# Side-chain swaps in a nanobody against PqqA binding protein

The starting design is a 122-residue nanobody (VHH) modelled against the strands and loops of PqqA binding protein from Piscirickettsiaceae.

Target sequence: MSIQATSVPQLSPTYRLQWEEAQNMFVLLYPEGLIELNQSSAEILQVCDGKNNVTDIVSALEKKFDTTGLENDINNFLNTALGNGWITQSA

Starting design: EVQLVESGGRLVRTGGSLRLSCAASGFPSSNYLAGWFRQAPGKEREVVAAIIDSGGRTWHADSVKGRFTISRDNAKNTVYLQMNSLKPEDTAVYYCAAAEGEDGGGILFTYWGQGTQVTVSS

This is the structural model for those sequences.
């Protein structure tokens, strides 16, 4: 199912984010491997806490980066993450 | 047939050191990526260190940084995990793992050894 404005995304239980100083990036760790993340992907996943819906996430990141117009990029990433199993969602 | 065989796991005291070895065979080339994972009783398997590209770049989990070092000897087709300053929480079965390459910005380890037990006593 695709991400909706009211969806509440959460990092999947077996996945962990870790900052990697040697490569200056976040990695997403799971029991069979690891995924290198760019900065924007990591920023979005850090606020996928099972408490904020997508509207809240867009607002928080737009405030953090003093910008507007992030909704489509955030939705596109969240749909990719959902399809890859990195996140789950609730109503 | 690809095979990974770990060795070197044993009982050590807190603060001790241990080197694990992983003999690799059956790969068509030496370009495979390598990693060490561990699984403590009742916990999920976790990656502790990996060689993450063909240039030999390494990654280490925060819980082991400064204490564990992954390395490889291509002439012997062997991957090592040097473990220093061991703690009781490092007690686990340690698995060697390998991947034939990166896949879309990630690494999925598809080849696994049988595991070697490391026990750190207080």
């Amino acid at each position: 199912m695709s991400i909706q404005a009211t969806s509440v995304p959460q990092l999947s239980p077996t996945y962990r984010l870790q900052w990697e100083e040697a490569q200056n990036m976040f990695v997403l760790l799971y029991p069979e491997g690891l995924i290198e993340l760019n900065q924007s992907s990591a920023e979005i996943l850090q606020v996928c806490d099972g408490k904020n819906n997508v509207t809240d996430i867009v607002s928080a990141l737009e405030k953090k980066f003093d910008t507007t117009g992030l909704e489509n990029d955030i939705n596109n990433f969240l749909n990719t993450a959902l399809g890859n199993g990195w996140i789950t969602q609730s109503a | 047939e690809v095979q990974l065989v770990e060795s070197g796991g044993r009982l050590v005291r807190t603060g001790g050191s241990l080197r694990l070895s992983c003999a690799a065979s059956g790969f068509p080339s030496s370009n495979y990526l390598a990693g060490w994972f561990r699984q403590a009783p009742g916990k999920e398997r976790e990656v502790v260190a990996a060689i993450i590209d063909s240039g030999g770049r390494t990654w280490h989990a925060d819980s082991v940084k400064g204490r564990f070092t992954i390395s490889r000897d291509n002439a012997k087709n062997t991957v090592y995990l040097q473990m220093n300053s061991l703690k009781p929480e490092d007690t686990a079965v340690y698995y060697c793992a390998a991947a034939e390459g990166e896949d879309g910005g990630g690494i999925l380890f598809t080849y696994w050894g049988q595991g070697t037990q490391v026990t750190v006593s207080s």

Numbering runs sequentially along each chain, not by an antibody scheme. The binder's CDR3 loop lies along a target strand and the adjoining loop, where its Gly105, Ile107 and Phe109 pair backbone to backbone with target Glu36, Leu34 and Glu32. In CDR2, Trp59 rests on a largely hydrophobic patch and Arg57 meets target Glu36, while framework residues widen the footprint.

All structures and binding outcomes here are computed predictions, not measurements. Each trial alters the reference, meaning the best binder design so far.

## Trial 1

What does swapping threonine 58 to glutamine and glycine 105 to asparagine do to predicted affinity?

Result: It stays about the same, and the reference is unchanged. Position 58 gives up only a glancing contact with target Gln23. Asn105 trades the backbone bond with target Glu36 for a hydrogen bond to target Asn84, and binder Glu46 gains a salt bridge with target Arg16. The gains and losses may cancel.

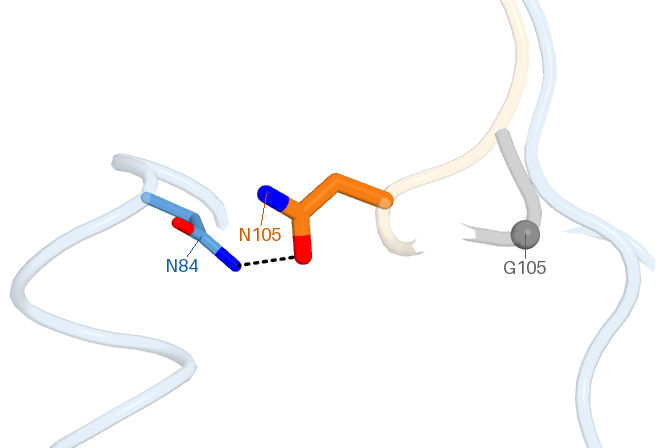
Glycine 105 to asparagine near target Asn84, with the old binder laid onto the new pose (old residue gray, new orange, target blue). These views use one predicted model apiece and draw its polar contacts as dashes; the text goes by what most predictions agree on, which may be fewer bonds.

## Trial 2

Does predicted binding rise after swapping arginine 57 to leucine?

Result: No, it falls, so Arg57 stays. Arginine lies against target Gln23 and forms a salt bridge with target Glu36. The variant cannot be placed reliably, but leucine is shorter and uncharged, so losing that charge pair is a likely cause.

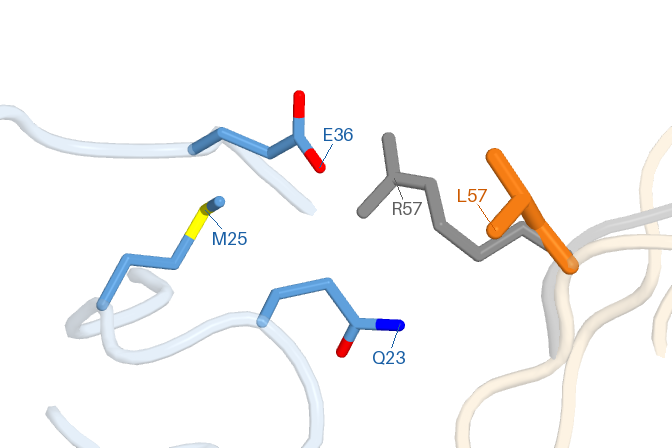
Arginine 57 to leucine, overlaid on the earlier pose, with target Gln23, Met25 and Glu36.

## Trial 3

What is the predicted binding outcome of arginine 57 to tyrosine with glycine 105 to tyrosine?

Result: A reduction, and neither swap is kept. Both original residues engage target Glu36, one by charge and one through the backbone. The new pose is uncertain. Tyrosine cannot replace the salt bridge, though the added bulk at 105 may also matter.

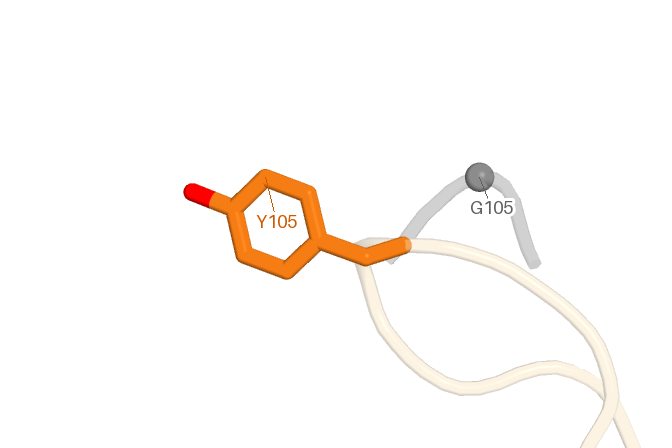
Glycine 105 to tyrosine, overlaid on the earlier pose, with no target residue near enough to draw.

## Trial 4

What do tryptophan 59 to tyrosine and phenylalanine 109 to threonine do to the modelled interaction?

Result: They loosen it greatly, and the reference stands. Trp59 covers target Glu20, Val27, Leu29 and Leu34, while Phe109 lies over target Glu32, Gly33 and Leu34. No dependable pose emerges for the variant. Its smaller, more polar side chains probably cover this surface less well.

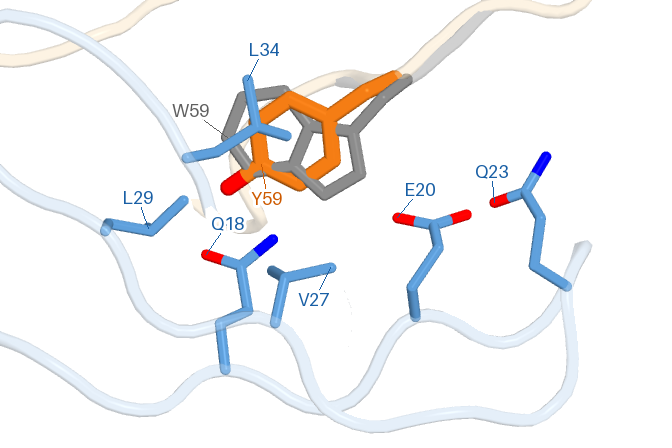
Tryptophan 59 to tyrosine, overlaid on the earlier pose, with target residues including Glu20, Val27, Leu29 and Leu34.

## Trial 5

Is the glycine 106 to isoleucine variant expected to hold the target as well as before?

Result: Yes, and even better, so it becomes the reference. Glycine only grazes target Leu34 and Ile35, whereas isoleucine nestles against target Ile35 and Trp86. Burying this branched CDR3 side chain against hydrophobic neighbours plausibly outweighs the contact that binder Leu108 loses with target Glu32.

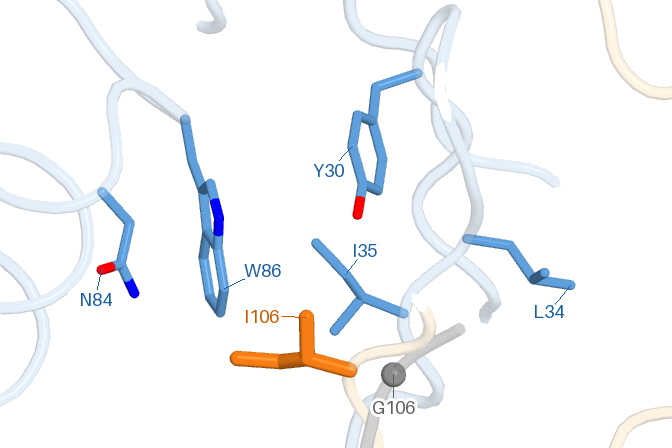
Glycine 106 to isoleucine, with target residues including Leu34, Ile35 and Trp86.

## Trial 6

Does predicted binding survive leucine 108 to proline intact?

Result: No, it weakens sharply, and Leu108 stays. Leucine leans on target Tyr30, but proline only brushes that ring and target Glu32. Neighbouring binder Ile107 also loses its backbone hydrogen bond to Tyr30, suggesting that proline's rigid ring distorts this stretch of CDR3.

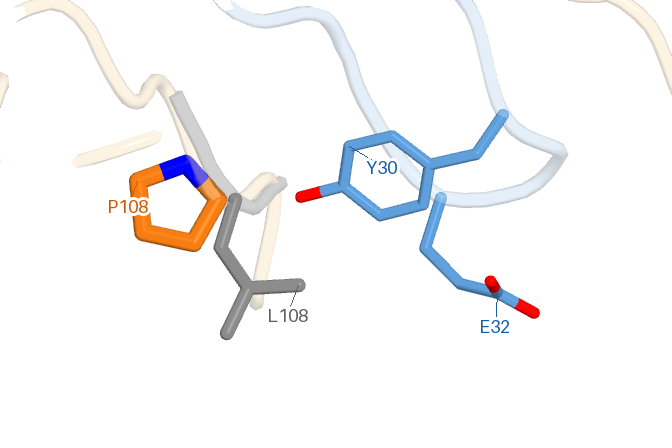
Leucine 108 to proline beside target Tyr30 and Glu32.

## Trial 7

What does pairing leucine 33 to alanine with leucine 108 to proline do to predicted affinity?

Result: It reduces it greatly, and both swaps are dropped. Binder Leu33, in CDR1, has no stable target contact, while Leu108 meets target Tyr30. The variant's placement is unreliable, but proline alone causes a large loss and could account for this one.

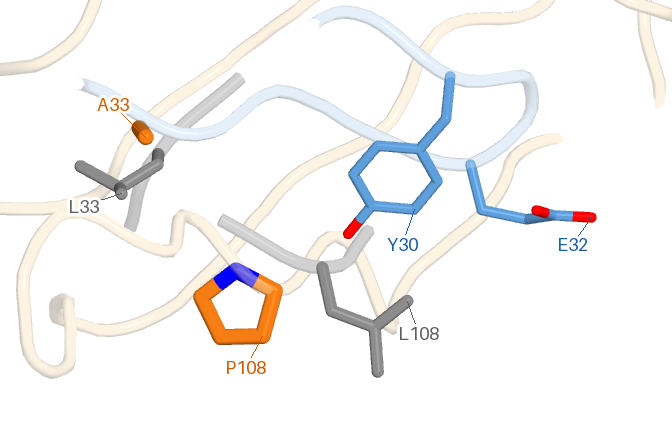
Leucine 108 to proline and leucine 33 to alanine, with target Tyr30 and Glu32.

## Trial 8

Does computed binding rise after glycine 105 to histidine and leucine 108 to tryptophan?

Result: No, it falls steeply, leaving the reference in place. Gly105 bonds to the backbone of target Glu36, and Leu108 touches target Tyr30. The new rings may be hard to fit along the strand, but without a trustworthy pose neither can be singled out.

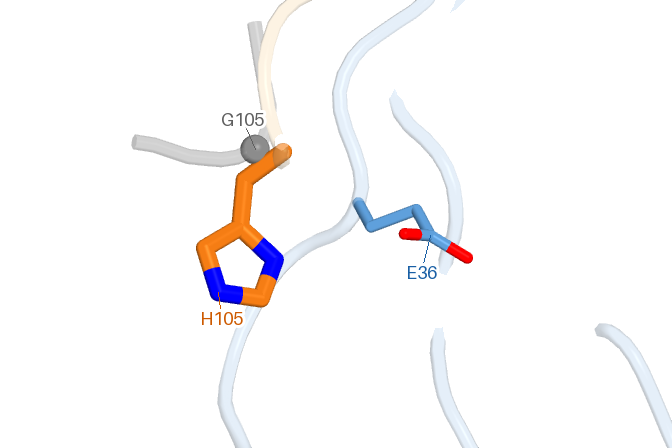
Glycine 105 to histidine near target Glu36.

## Trial 9

What is the expected binding outcome of glycine 105 to arginine with leucine 108 to isoleucine?

Result: A large reduction, so neither is carried forward. The same contacts with target Glu36 and Tyr30 are at stake, and the pose is again uncertain. Arginine removes glycine's backbone freedom and isoleucine branches closer to the backbone than leucine, so either might strain the loop.

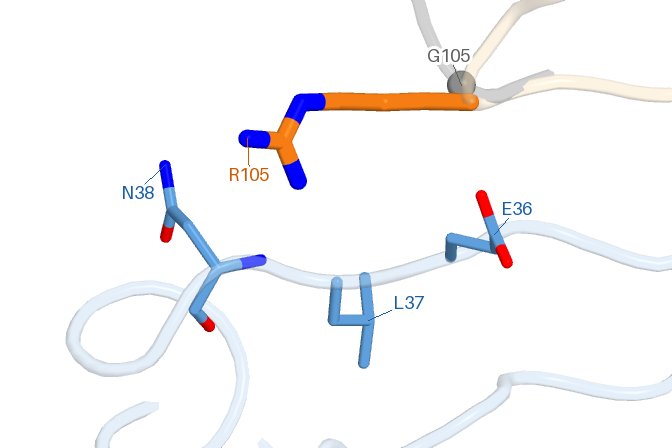
Glycine 105 to arginine, with target Glu36, Leu37 and Asn38.

## Trial 10

What do isoleucine 52 to leucine and leucine 108 to arginine do to the predicted interaction?

Result: They tighten it, and both join Ile106 in the reference. Position 52, in CDR2, still meets target Leu34, and position 108 still meets target Tyr30, so the contacts do not explain the gain. Leucine may fit more comfortably, or arginine's charge may suit nearby target Glu32.

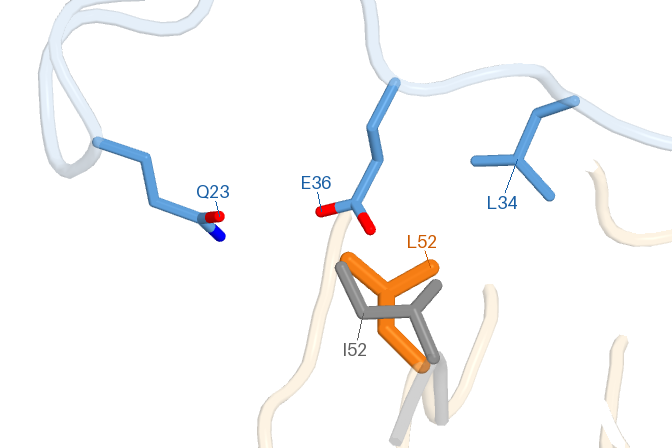
Isoleucine 52 to leucine, with target Gln23, Leu34 and Glu36.

## Trial 11

With arginine 108 to leucine and phenylalanine 109 to glutamate, is the binder predicted to hold on as well as before?

Result: No, it holds far less well, and the reference stands. Arg108 contacts target Tyr30, and Phe109 covers target Gly33 and Leu34. The variant has no reliable pose. Besides undoing a recent swap, it replaces an aromatic ring with a negative charge that target Glu32 may repel.

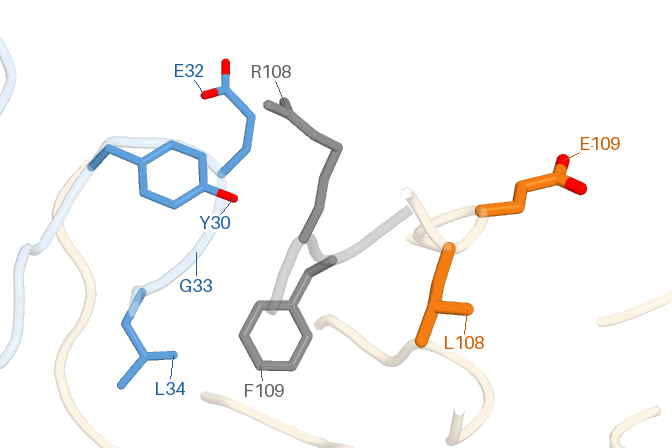
Phenylalanine 109 to glutamate and arginine 108 to leucine, overlaid on the earlier pose, with target Tyr30, Glu32, Gly33 and Leu34.

## Trial 12

Does modelled binding survive isoleucine 106 to tyrosine and arginine 108 to threonine intact?

Result: No, it weakens greatly, and both are discarded. Tyr106 retains contact with target Ile35 and Trp86, while Thr108 hydrogen-bonds to target Tyr30 instead of lying against it. Losing arginine's length and charge may be costly, or tyrosine may fit less well than isoleucine.

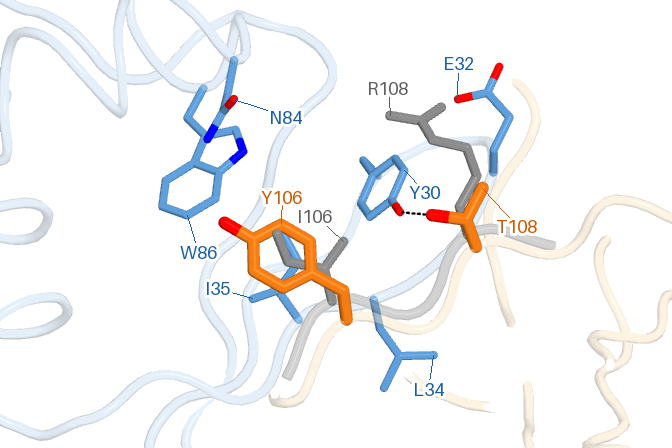
Isoleucine 106 to tyrosine and arginine 108 to threonine, with target residues including Tyr30, Ile35 and Trp86.

## Trial 13

What do glycine 105 to phenylalanine and arginine 108 to tyrosine do to computed affinity?

Result: They reduce it sharply, so the reference remains. Phe105 keeps the backbone bond to target Glu36 and adds packing there, while Tyr108 touches target Glu32 as well as Tyr30. These added contacts do not explain the loss, which might reflect loop strain or the missing positive charge.

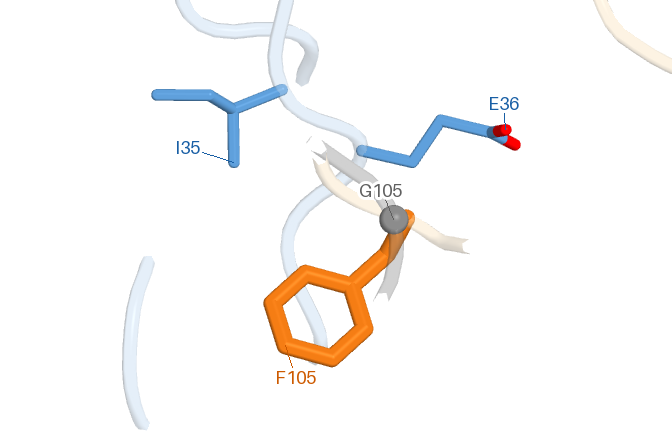
Glycine 105 to phenylalanine beside target Ile35 and Glu36.

## Trial 14

Does predicted binding rise after leucine 52 to phenylalanine and isoleucine 107 to alanine?

Result: No, it falls a long way, and neither swap is kept. Both original side chains press against target Leu34, and Ile107's backbone bonds to target Tyr30 and Leu34. The new arrangement is uncertain, but phenylalanine could crowd this spot while alanine leaves a gap.

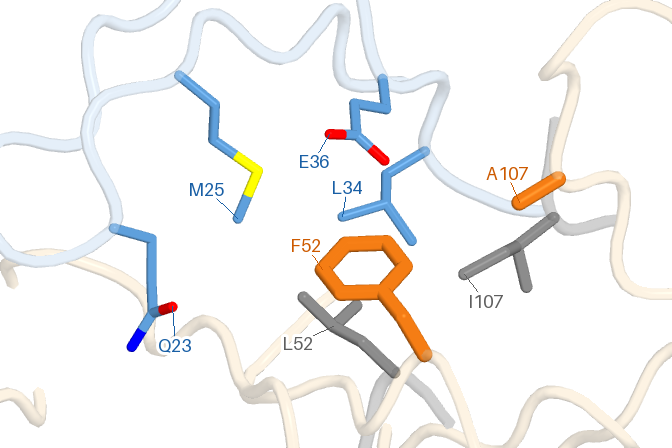
Leucine 52 to phenylalanine and isoleucine 107 to alanine, with target Gln23, Met25, Leu34 and Glu36.

## Trial 15

What is the modelled binding outcome of glycine 105 to tyrosine with isoleucine 107 to leucine?

Result: A large reduction, and the reference is unchanged. Leu107 preserves isoleucine's contacts with target Tyr30 and Leu34. Tyr105 keeps its backbone bond and adds packing against target Ile35, Glu36 and Trp86. The contacts leave this loss unexplained.

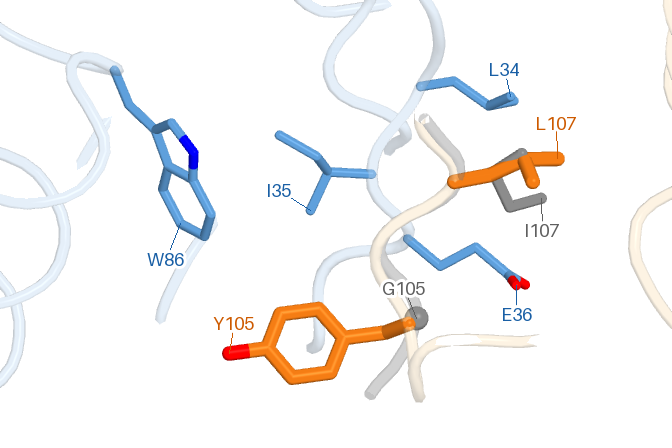
Isoleucine 107 to leucine and glycine 105 to tyrosine, with target Leu34, Ile35, Glu36 and Trp86.

## Trial 16

What do glutamate 102 to arginine and arginine 108 to lysine do to the predicted interaction?

Result: They tighten it, and both enter the reference. Glu102, in CDR3, makes no lasting target contact, whereas Arg102 forms a salt bridge with target Glu36. Position 108 stays positive but shifts from target Tyr30 to Glu32. Better charge matching with this acidic surface is a plausible reason, though neither swap is tested alone.

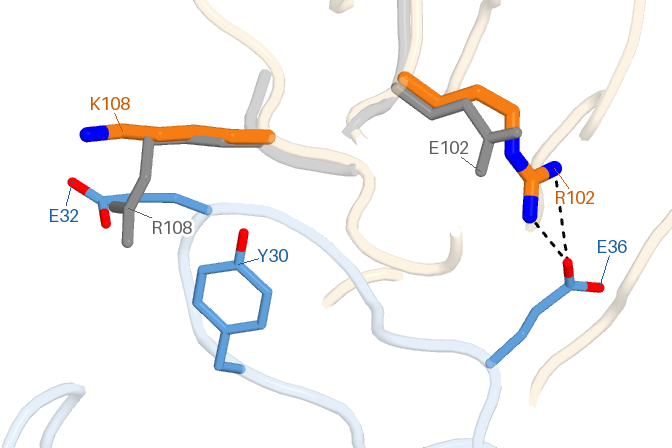
Arginine 108 to lysine and glutamate 102 to arginine, with target Tyr30, Glu32 and Glu36.

## What this target wants

The best design overall comes from trial 16. It differs from the start by Leu52, Arg102, Ile106 and Lys108, has a confidently modelled interface, and is predicted to bind far better.

Final design: EVQLVESGGRLVRTGGSLRLSCAASGFPSSNYLAGWFRQAPGKEREVVAAILDSGGRTWHADSVKGRFTISRDNAKNTVYLQMNSLKPEDTAVYYCAAAEGRDGGIIKFTYWGQGTQVTVSS

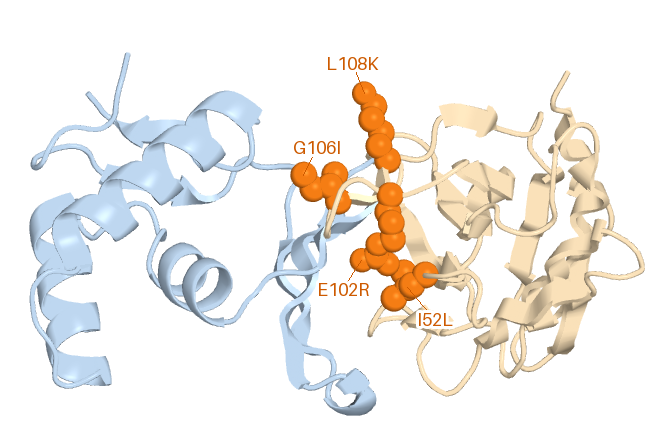
The whole final complex, with the target pale blue, the binder pale orange and side chains that differ from the start as orange spheres.

The predictions favor a CDR3 that pairs its backbone with target Glu32, Leu34 and Glu36, surrounded by well-fitted hydrophobic side chains. Binder Ile106, against target Ile35 and Trp86, is the only gain traced to a single swap. Binder Leu52, Trp59 and Ile107 cover target Leu34, and Phe109 covers target Gly33, although the evidence for these comes from paired swaps.

They also favor long, positive side chains facing the target's acids: binder Arg57 and Arg102 at target Glu36, and lysine or arginine at 108 near target Tyr30 and Glu32.

They disfavor proline at binder position 108 and loss of the charge at 57. Less certainly, they argue against smaller, more polar residues at 59 and 109, and against replacing Ile107. Glycine is the safest choice at 105: asparagine appears tolerated, but every variant with a bulkier residue there fares worse, always alongside another swap.